The target is a pyridoxamine 5'-phosphate oxidase family protein from an unclassified Nocardioides.

Target sequence: MSTDETTRLADMVKDIPIAMLTTHDANGQLVARPMSHQRVEDDVDLWFLTRRDAHLVAEIAADPRVGVTLTDSSTWVSLRGQAFVVDDHAKVEELWSKEAEAWLPEGPDSPEVALVRVRADGGEYWDAPGGRVLTAISFAKSKLTGSTTDLGDNATVDL

Starting minibinder: SREELERRAARRLKERYPDGKIVRLPVEPDDDVISGLVAVREEDGRPRPVVEIYIYEDGSVREYDPDEYRRRALQ

All structures and outcomes here are computed predictions of the binding interface, not measurements.

Trial 1 makes G36V/E52L in the starting design, the first parent. Binder Gly36 has no steady target contact, while Glu52 lies against target Arg52 and forms a salt bridge with it. The predicted effect on binding is detrimental, so the parent stays. The variant cannot be placed reliably on the target. Leucine may be a poor neighbor for arginine, or valine may crowd the space that glycine leaves open.

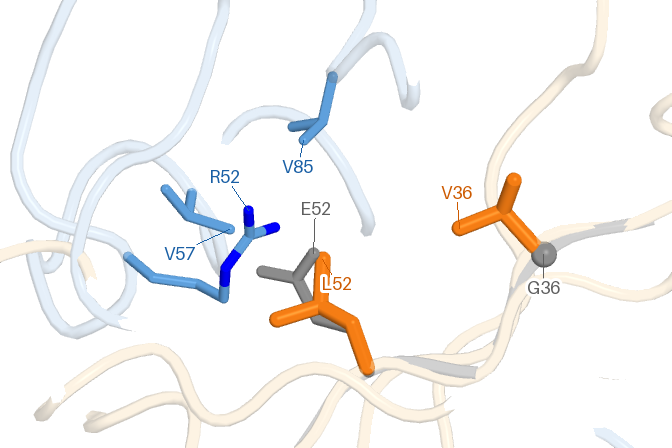
G36V/E52L overlaid on the parent's pose near target Arg52, Val57 and Val85, with old side chains gray, new ones orange and target residues blue. Each close-up shows one of several predicted models, with close polar atoms joined by dashes; the text goes by what most predictions agree on, which may be fewer bonds.

Trial 2 is A10W/E28L. Ala10, in the binder's first helix, touches target Val157, and Glu28, in a binder loop, rests on target Phe84 and makes salt bridges to Arg117 and Arg119. The modeled complex suggests essentially unchanged binding, and neither mutation is kept. Trp10 adds a contact with target Leu159, which binder Lys14 loses. Leu28 still meets target Phe84 and Arg119 but gives up the salt bridges, so gains and losses may cancel.

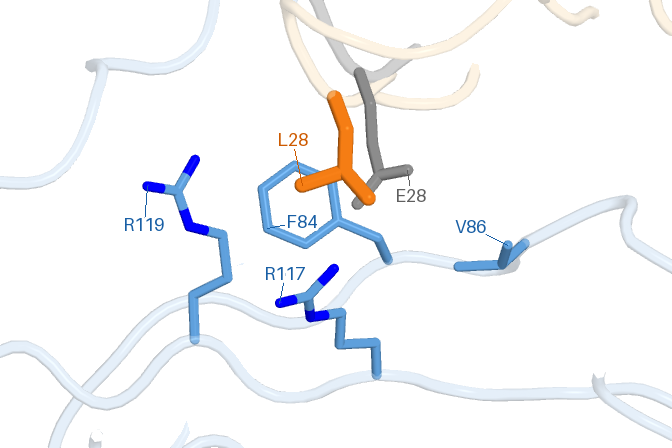
E28L beside target Phe84, Val86, Arg117 and Arg119.

Trial 3 is P49Q/Y64D. Pro49, in the binder's third strand, sits against target Asp53, Ala54 and Val57. Tyr64, in its fourth strand, contacts target Arg52 and Pro111 and hydrogen-bonds to Asp87. If you make these mutations, predicted binding goes down, and they are dropped. No dependable pose emerges, but an aspartate facing target Asp87 could be repelled, and glutamine may fit less snugly than proline.

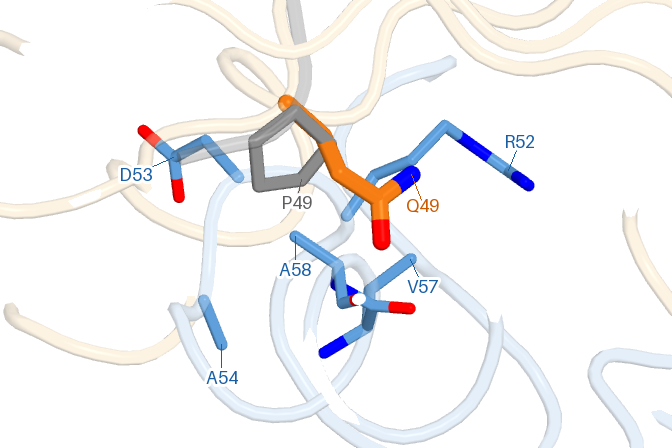
P49Q overlaid on the parent's pose near target Asp53, Ala54 and Val57.

Trial 4, Y69M, changes a residue in the binder's second helix that leans on target Pro111. The computed effect is neutral, and the parent keeps its tyrosine. Methionine touches the same proline, which suggests that this contact does not require an aromatic ring.

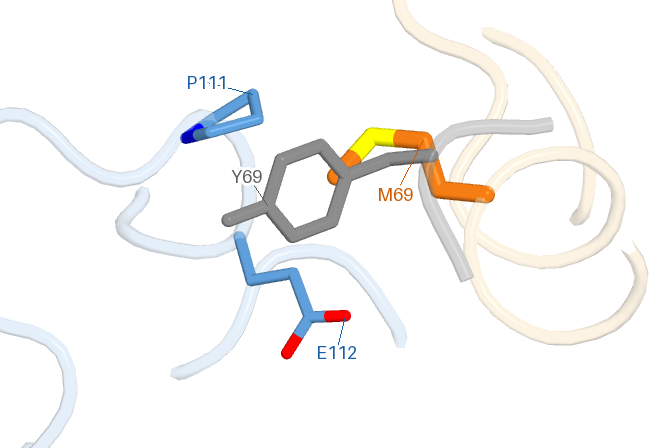
Y69M beside target Pro111 and Glu112.

Trial 5 is R46S/R48Q, in the binder's third strand. Both arginines touch target His55. Arg46 pairs with target Glu59 but lies near the like-charged Arg33, and Arg48 pairs with target Asp53. The model suggests looser binding, so the parent stands. The variant's placement is uncertain, though losing both salt bridges could outweigh any relief from repulsion.

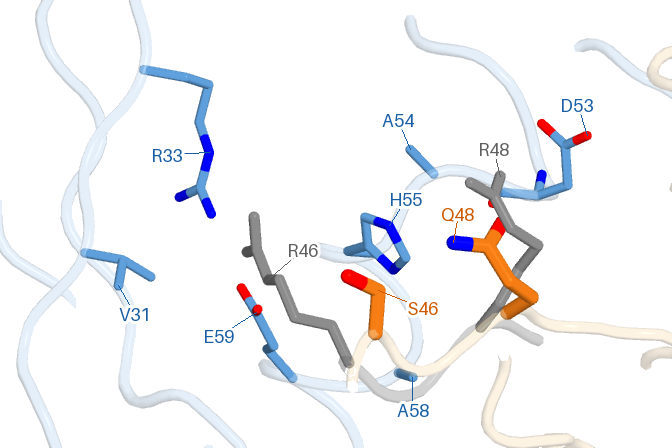
R46S/R48Q overlaid on the parent's pose near target Arg33, Asp53, His55 and Glu59.

Trial 6, Y56T, replaces a third-strand binder tyrosine that hydrogen-bonds to target Asp87. Make this change and expected binding goes down, so it is discarded. There is no trustworthy pose to inspect, but threonine's hydroxyl probably sits too close to the backbone to reach the same partner.

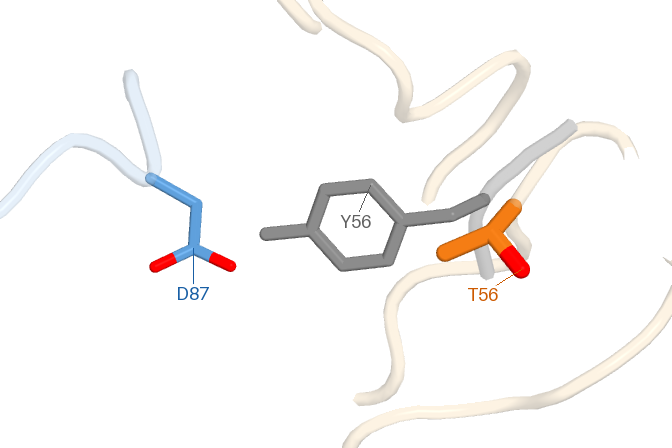
Y56T beside target Asp87.

Trial 7 is E52W/Y64E. Binder Glu52 pairs with target Arg52, and Tyr64 touches that arginine along with target Asp87 and Pro111. The predicted effect is detrimental, and the parent is unchanged. The model settles on no clear arrangement. Tryptophan's bulk and a new negative charge near target Asp87 are both plausible causes.

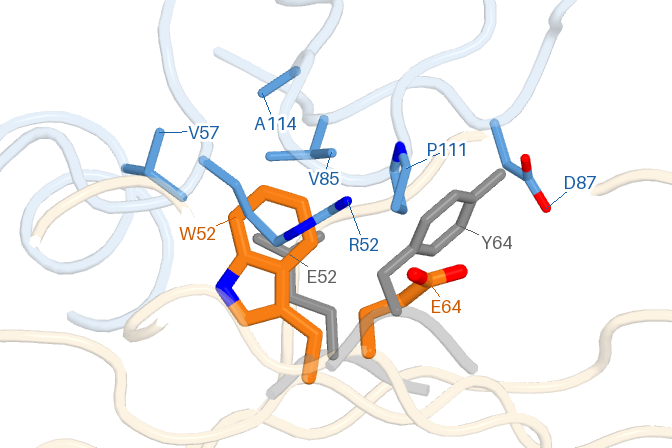
E52W/Y64E with target Arg52, Val85, Asp87 and Pro111.

Trial 8 makes E52N alone, replacing the binder's third-strand salt bridge partner for target Arg52. The modeled complex suggests far tighter binding, and this variant becomes the parent. Asn52 still lies against the arginine, without the charge pairing. Elsewhere, binder Tyr54 gains a hydrogen bond to the backbone of target Val85, Pro49 reaches target Ala58, and Pro66 reaches target Glu112. Binder Arg46 loses both its salt bridge to target Glu59 and its closeness to Arg33. A shorter, neutral but still polar side chain seems to let the surrounding surface seat better.

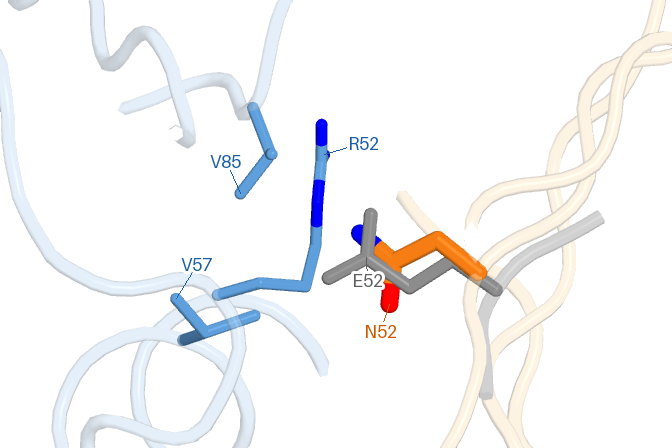
E52N beside target Arg52, Val57 and Val85.

Trial 9 is D31T/Y54F. Binder Asp31 is a loop residue without a steady target contact, while third-strand Tyr54 touches target Asp87 and hydrogen-bonds to the Val85 backbone. With these mutations predicted binding goes up, and both are carried forward. Phe54 rests against target Val85 and Asp87, and binder Asn52 gains a hydrogen bond to target Arg52. The ring may matter more than the hydroxyl, though D31T could also contribute.

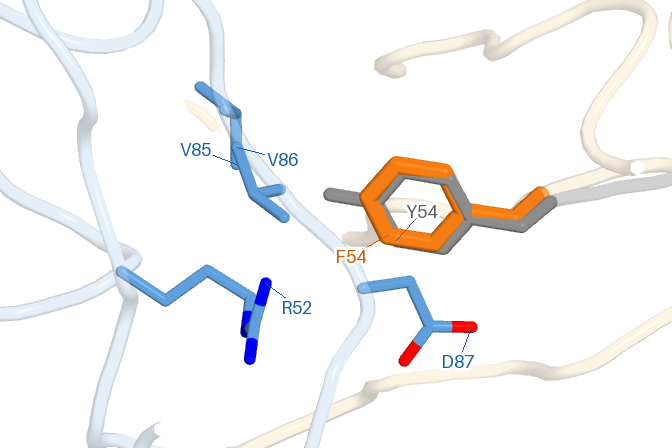
Y54F beside target Arg52, Val85, Val86 and Asp87.

Trial 10 is P26D/V40I. Pro26, in a binder loop, nestles against target Ala61, Pro64 and Phe84, and Val40, in the binder's second strand, touches target Ala58. The computed effect is strongly detrimental, so the pair is rejected. No reliable pose is found. Putting a charge on that nonpolar patch is the likelier problem, although this trial does not separate the mutations.

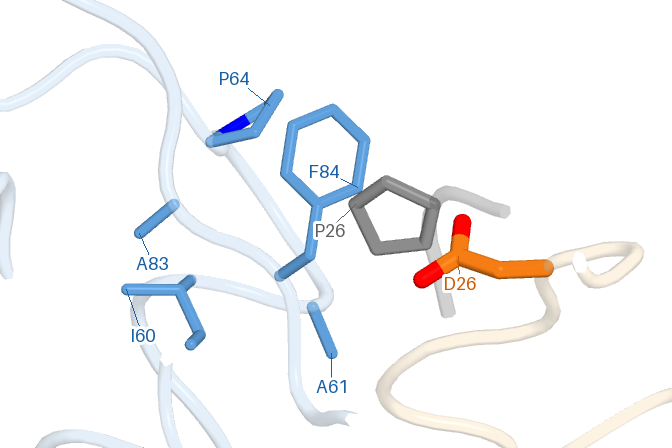
P26D overlaid on the parent's pose near target Ala61, Pro64 and Phe84.

Trial 11 is R62Y/Y69S. Arg62, in the binder's fourth strand, forms a salt bridge with target Asp87, and Tyr69 covers target Pro111. The model points to much looser binding, and the parent stays. Both new side chains only graze those partners, and binder Arg70 loses its salt bridge to target Glu112. Lost charge pairing and lost packing could each be responsible.

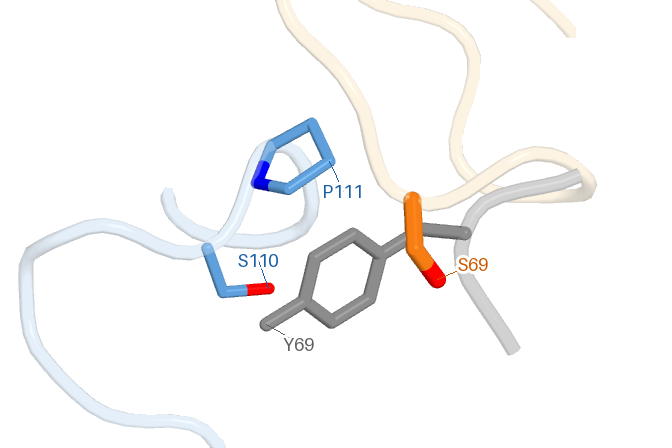
Y69S beside target Ser110 and Pro111.

Trial 12 is L25F/Y64N. Binder loop residue Leu25 touches target Ala61 and Val85, while Tyr64 spans target Arg52, Asp87 and Pro111. If you make this pair, expected binding drops sharply, so neither is kept. The variant has no well-defined placement. Asparagine probably cannot cover what tyrosine does, and phenylalanine may crowd the loop.

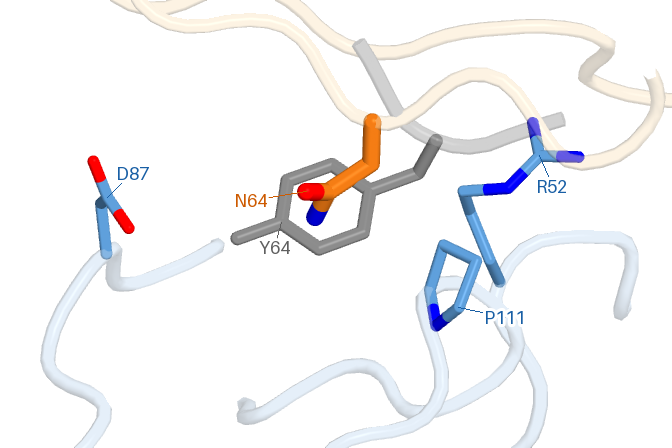
Y64N beside target Arg52, Asp87 and Pro111.

Trial 13 is R48Y. In the parent, binder Arg48 holds target Asp53 through both a salt bridge and a hydrogen bond to its backbone. The predicted effect is detrimental, and arginine stays. Tyrosine merely brushes target Asp53, His55 and Ala58, and binder Pro49 and Asn52 lose some packing. This acidic spot appears to prefer a flexible, positive partner.

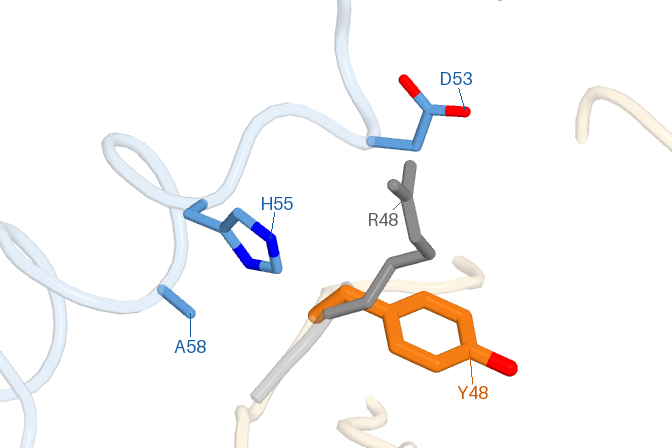
R48Y beside target Asp53, His55 and Ala58.

Trial 14 is P26F/E28D. Binder Pro26 occupies the target's Ala61, Pro64 and Phe84 patch, and Glu28 pairs with target Arg117 and Arg119. Modeling suggests far looser binding, so both mutations are dropped. No convincing pose results. Phenylalanine may be too large or leave the loop too flexible, and aspartate may fall short of the arginines.

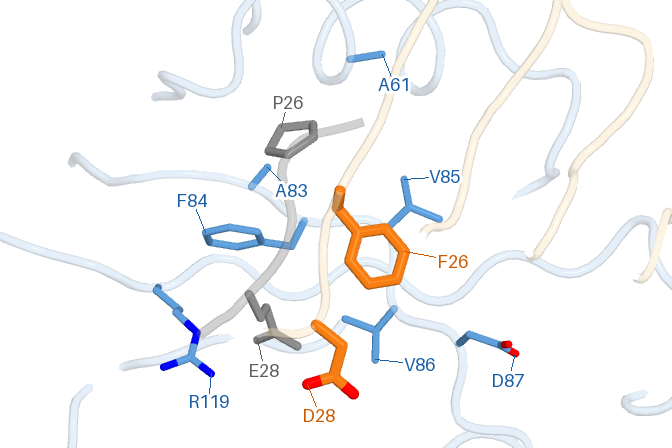
P26F/E28D overlaid on the parent's pose near target Ala61, Phe84 and Arg119.

Trial 15, Y56Q, returns to the binder tyrosine in the third strand that hydrogen-bonds to target Asp87. Make this swap and predicted binding goes down, leaving the parent in place. Glutamine keeps the hydrogen bond, and binder Pro49 and Pro66 even gain packing, so the contacts do not explain the result.

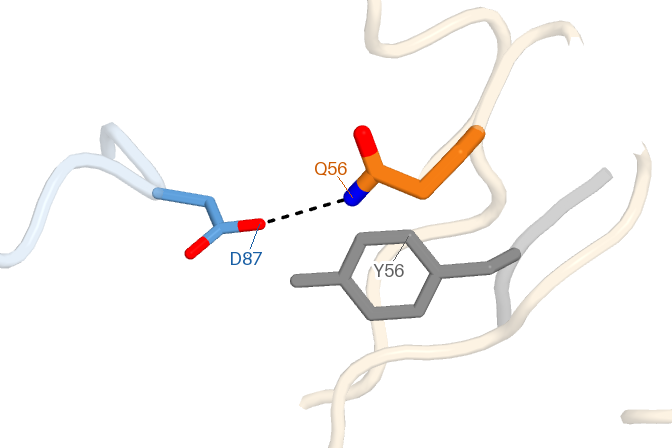
Y56Q beside target Asp87.

Trial 16 is V40I/P66V. Binder Val40 touches target Ala58, and Pro66, in the binder's second helix, touches target Glu112. The computed effect is favorable, making this the new parent. Ile40 stays on target Ala58, while Val66 contacts target Arg52, Asp53 and Glu112. Binder Val27 and Pro29 also pick up target Ser147. Broader packing is a reasonable explanation, though neither mutation can take the credit alone.

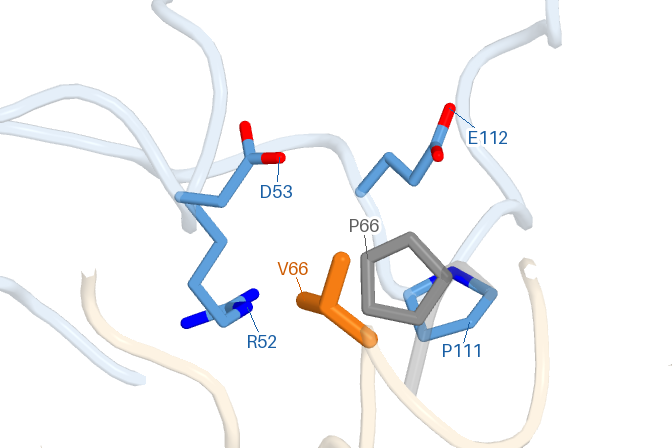
P66V beside target Arg52, Asp53, Pro111 and Glu112.

Trial 17 is A10G/Y56P. Binder Ala10 meets target Val157, and Tyr56 donates its hydrogen bond to target Asp87. The modeled complex suggests looser binding, and the parent is retained. Neither new residue keeps a steady target contact, and the loop contacts with target Ser147 disappear. Glycine in a helix and proline in a strand may also unsettle the binder's fold.

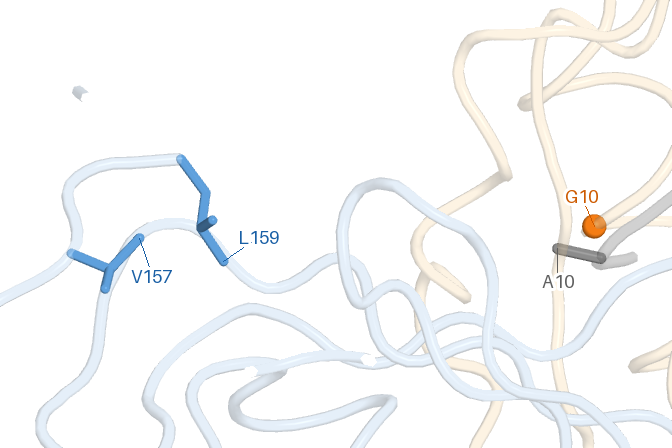
A10G beside target Val157 and Leu159.

Trial 18 is I22V/V38S. Ile22, in the binder's first strand, shares a backbone hydrogen bond with target Val157, and Val38, in its second strand, just skims target Ala61. If you make both, predicted binding goes up, and they are kept. Neither new residue steadily touches the target. However, binder Pro26 gains a contact with target Ala83 and a backbone-to-backbone hydrogen bond with Val85, and Glu28 reaches target Val86. Binder Leu25 lets go of target Ala61 and Val85. The benefit looks indirect, perhaps because smaller side chains let the loop settle differently.

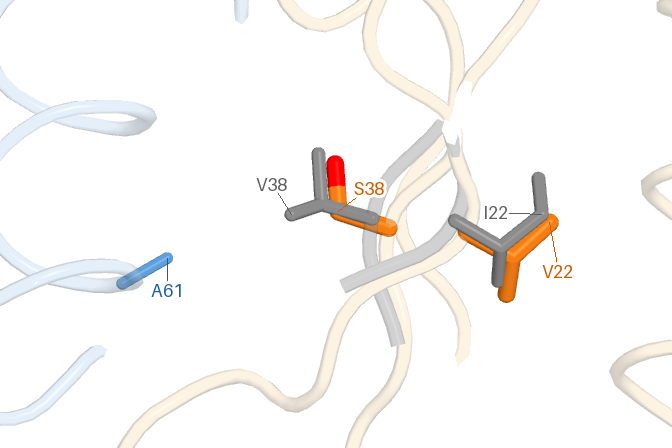
I22V/V38S with target Ala61.

The best design overall carries I22V/D31T/V38S/V40I/E52N/Y54F/P66V. It is predicted to bind far better than the start, and its interface is modeled with confidence.

Final sequence: SREELERRAARRLKERYPDGKVVRLPVEPDTDVISGLSAIREEDGRPRPVVNIFIYEDGSVREYDVDEYRRRALQ

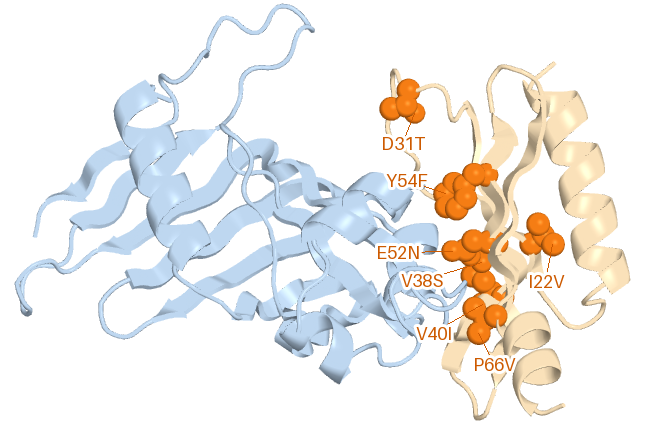
The whole final complex, with the target pale blue, the binder pale orange and side chains that differ from the start as orange spheres.

For this target, the predictions favor a small, neutral, polar residue at binder position 52, facing target Arg52. Asparagine there is the only gain traced to a single mutation, even though it removes a salt bridge. Around target Asp87, they favor hydrogen-bonding tyrosines at binder positions 56 and 64, arginine at 62, and an aromatic ring at 54 lying along target Val85 to Asp87. Target Asp53 is best met by binder Arg48. The evidence is most direct for Tyr56 and Arg48, since the others change only in pairs.

The favored packing comes from compact prolines at binder positions 26 and 49, against the target's Phe84 and Val57 patches, with Ile40 on target Ala58 and Val66 near target Glu112. Binder position 69 can cover target Pro111 with either tyrosine or methionine. Binder Glu28 pairs with target Arg117 and Arg119, though leucine is tolerated there alongside A10W.

The predictions argue against replacing binder Tyr56 or Arg48. With the caution that paired mutations require, they also disfavor acidic or small polar residues at binder position 64, charge or bulk at 26, large hydrophobic residues at 52, and giving up Arg62 and Tyr69 together.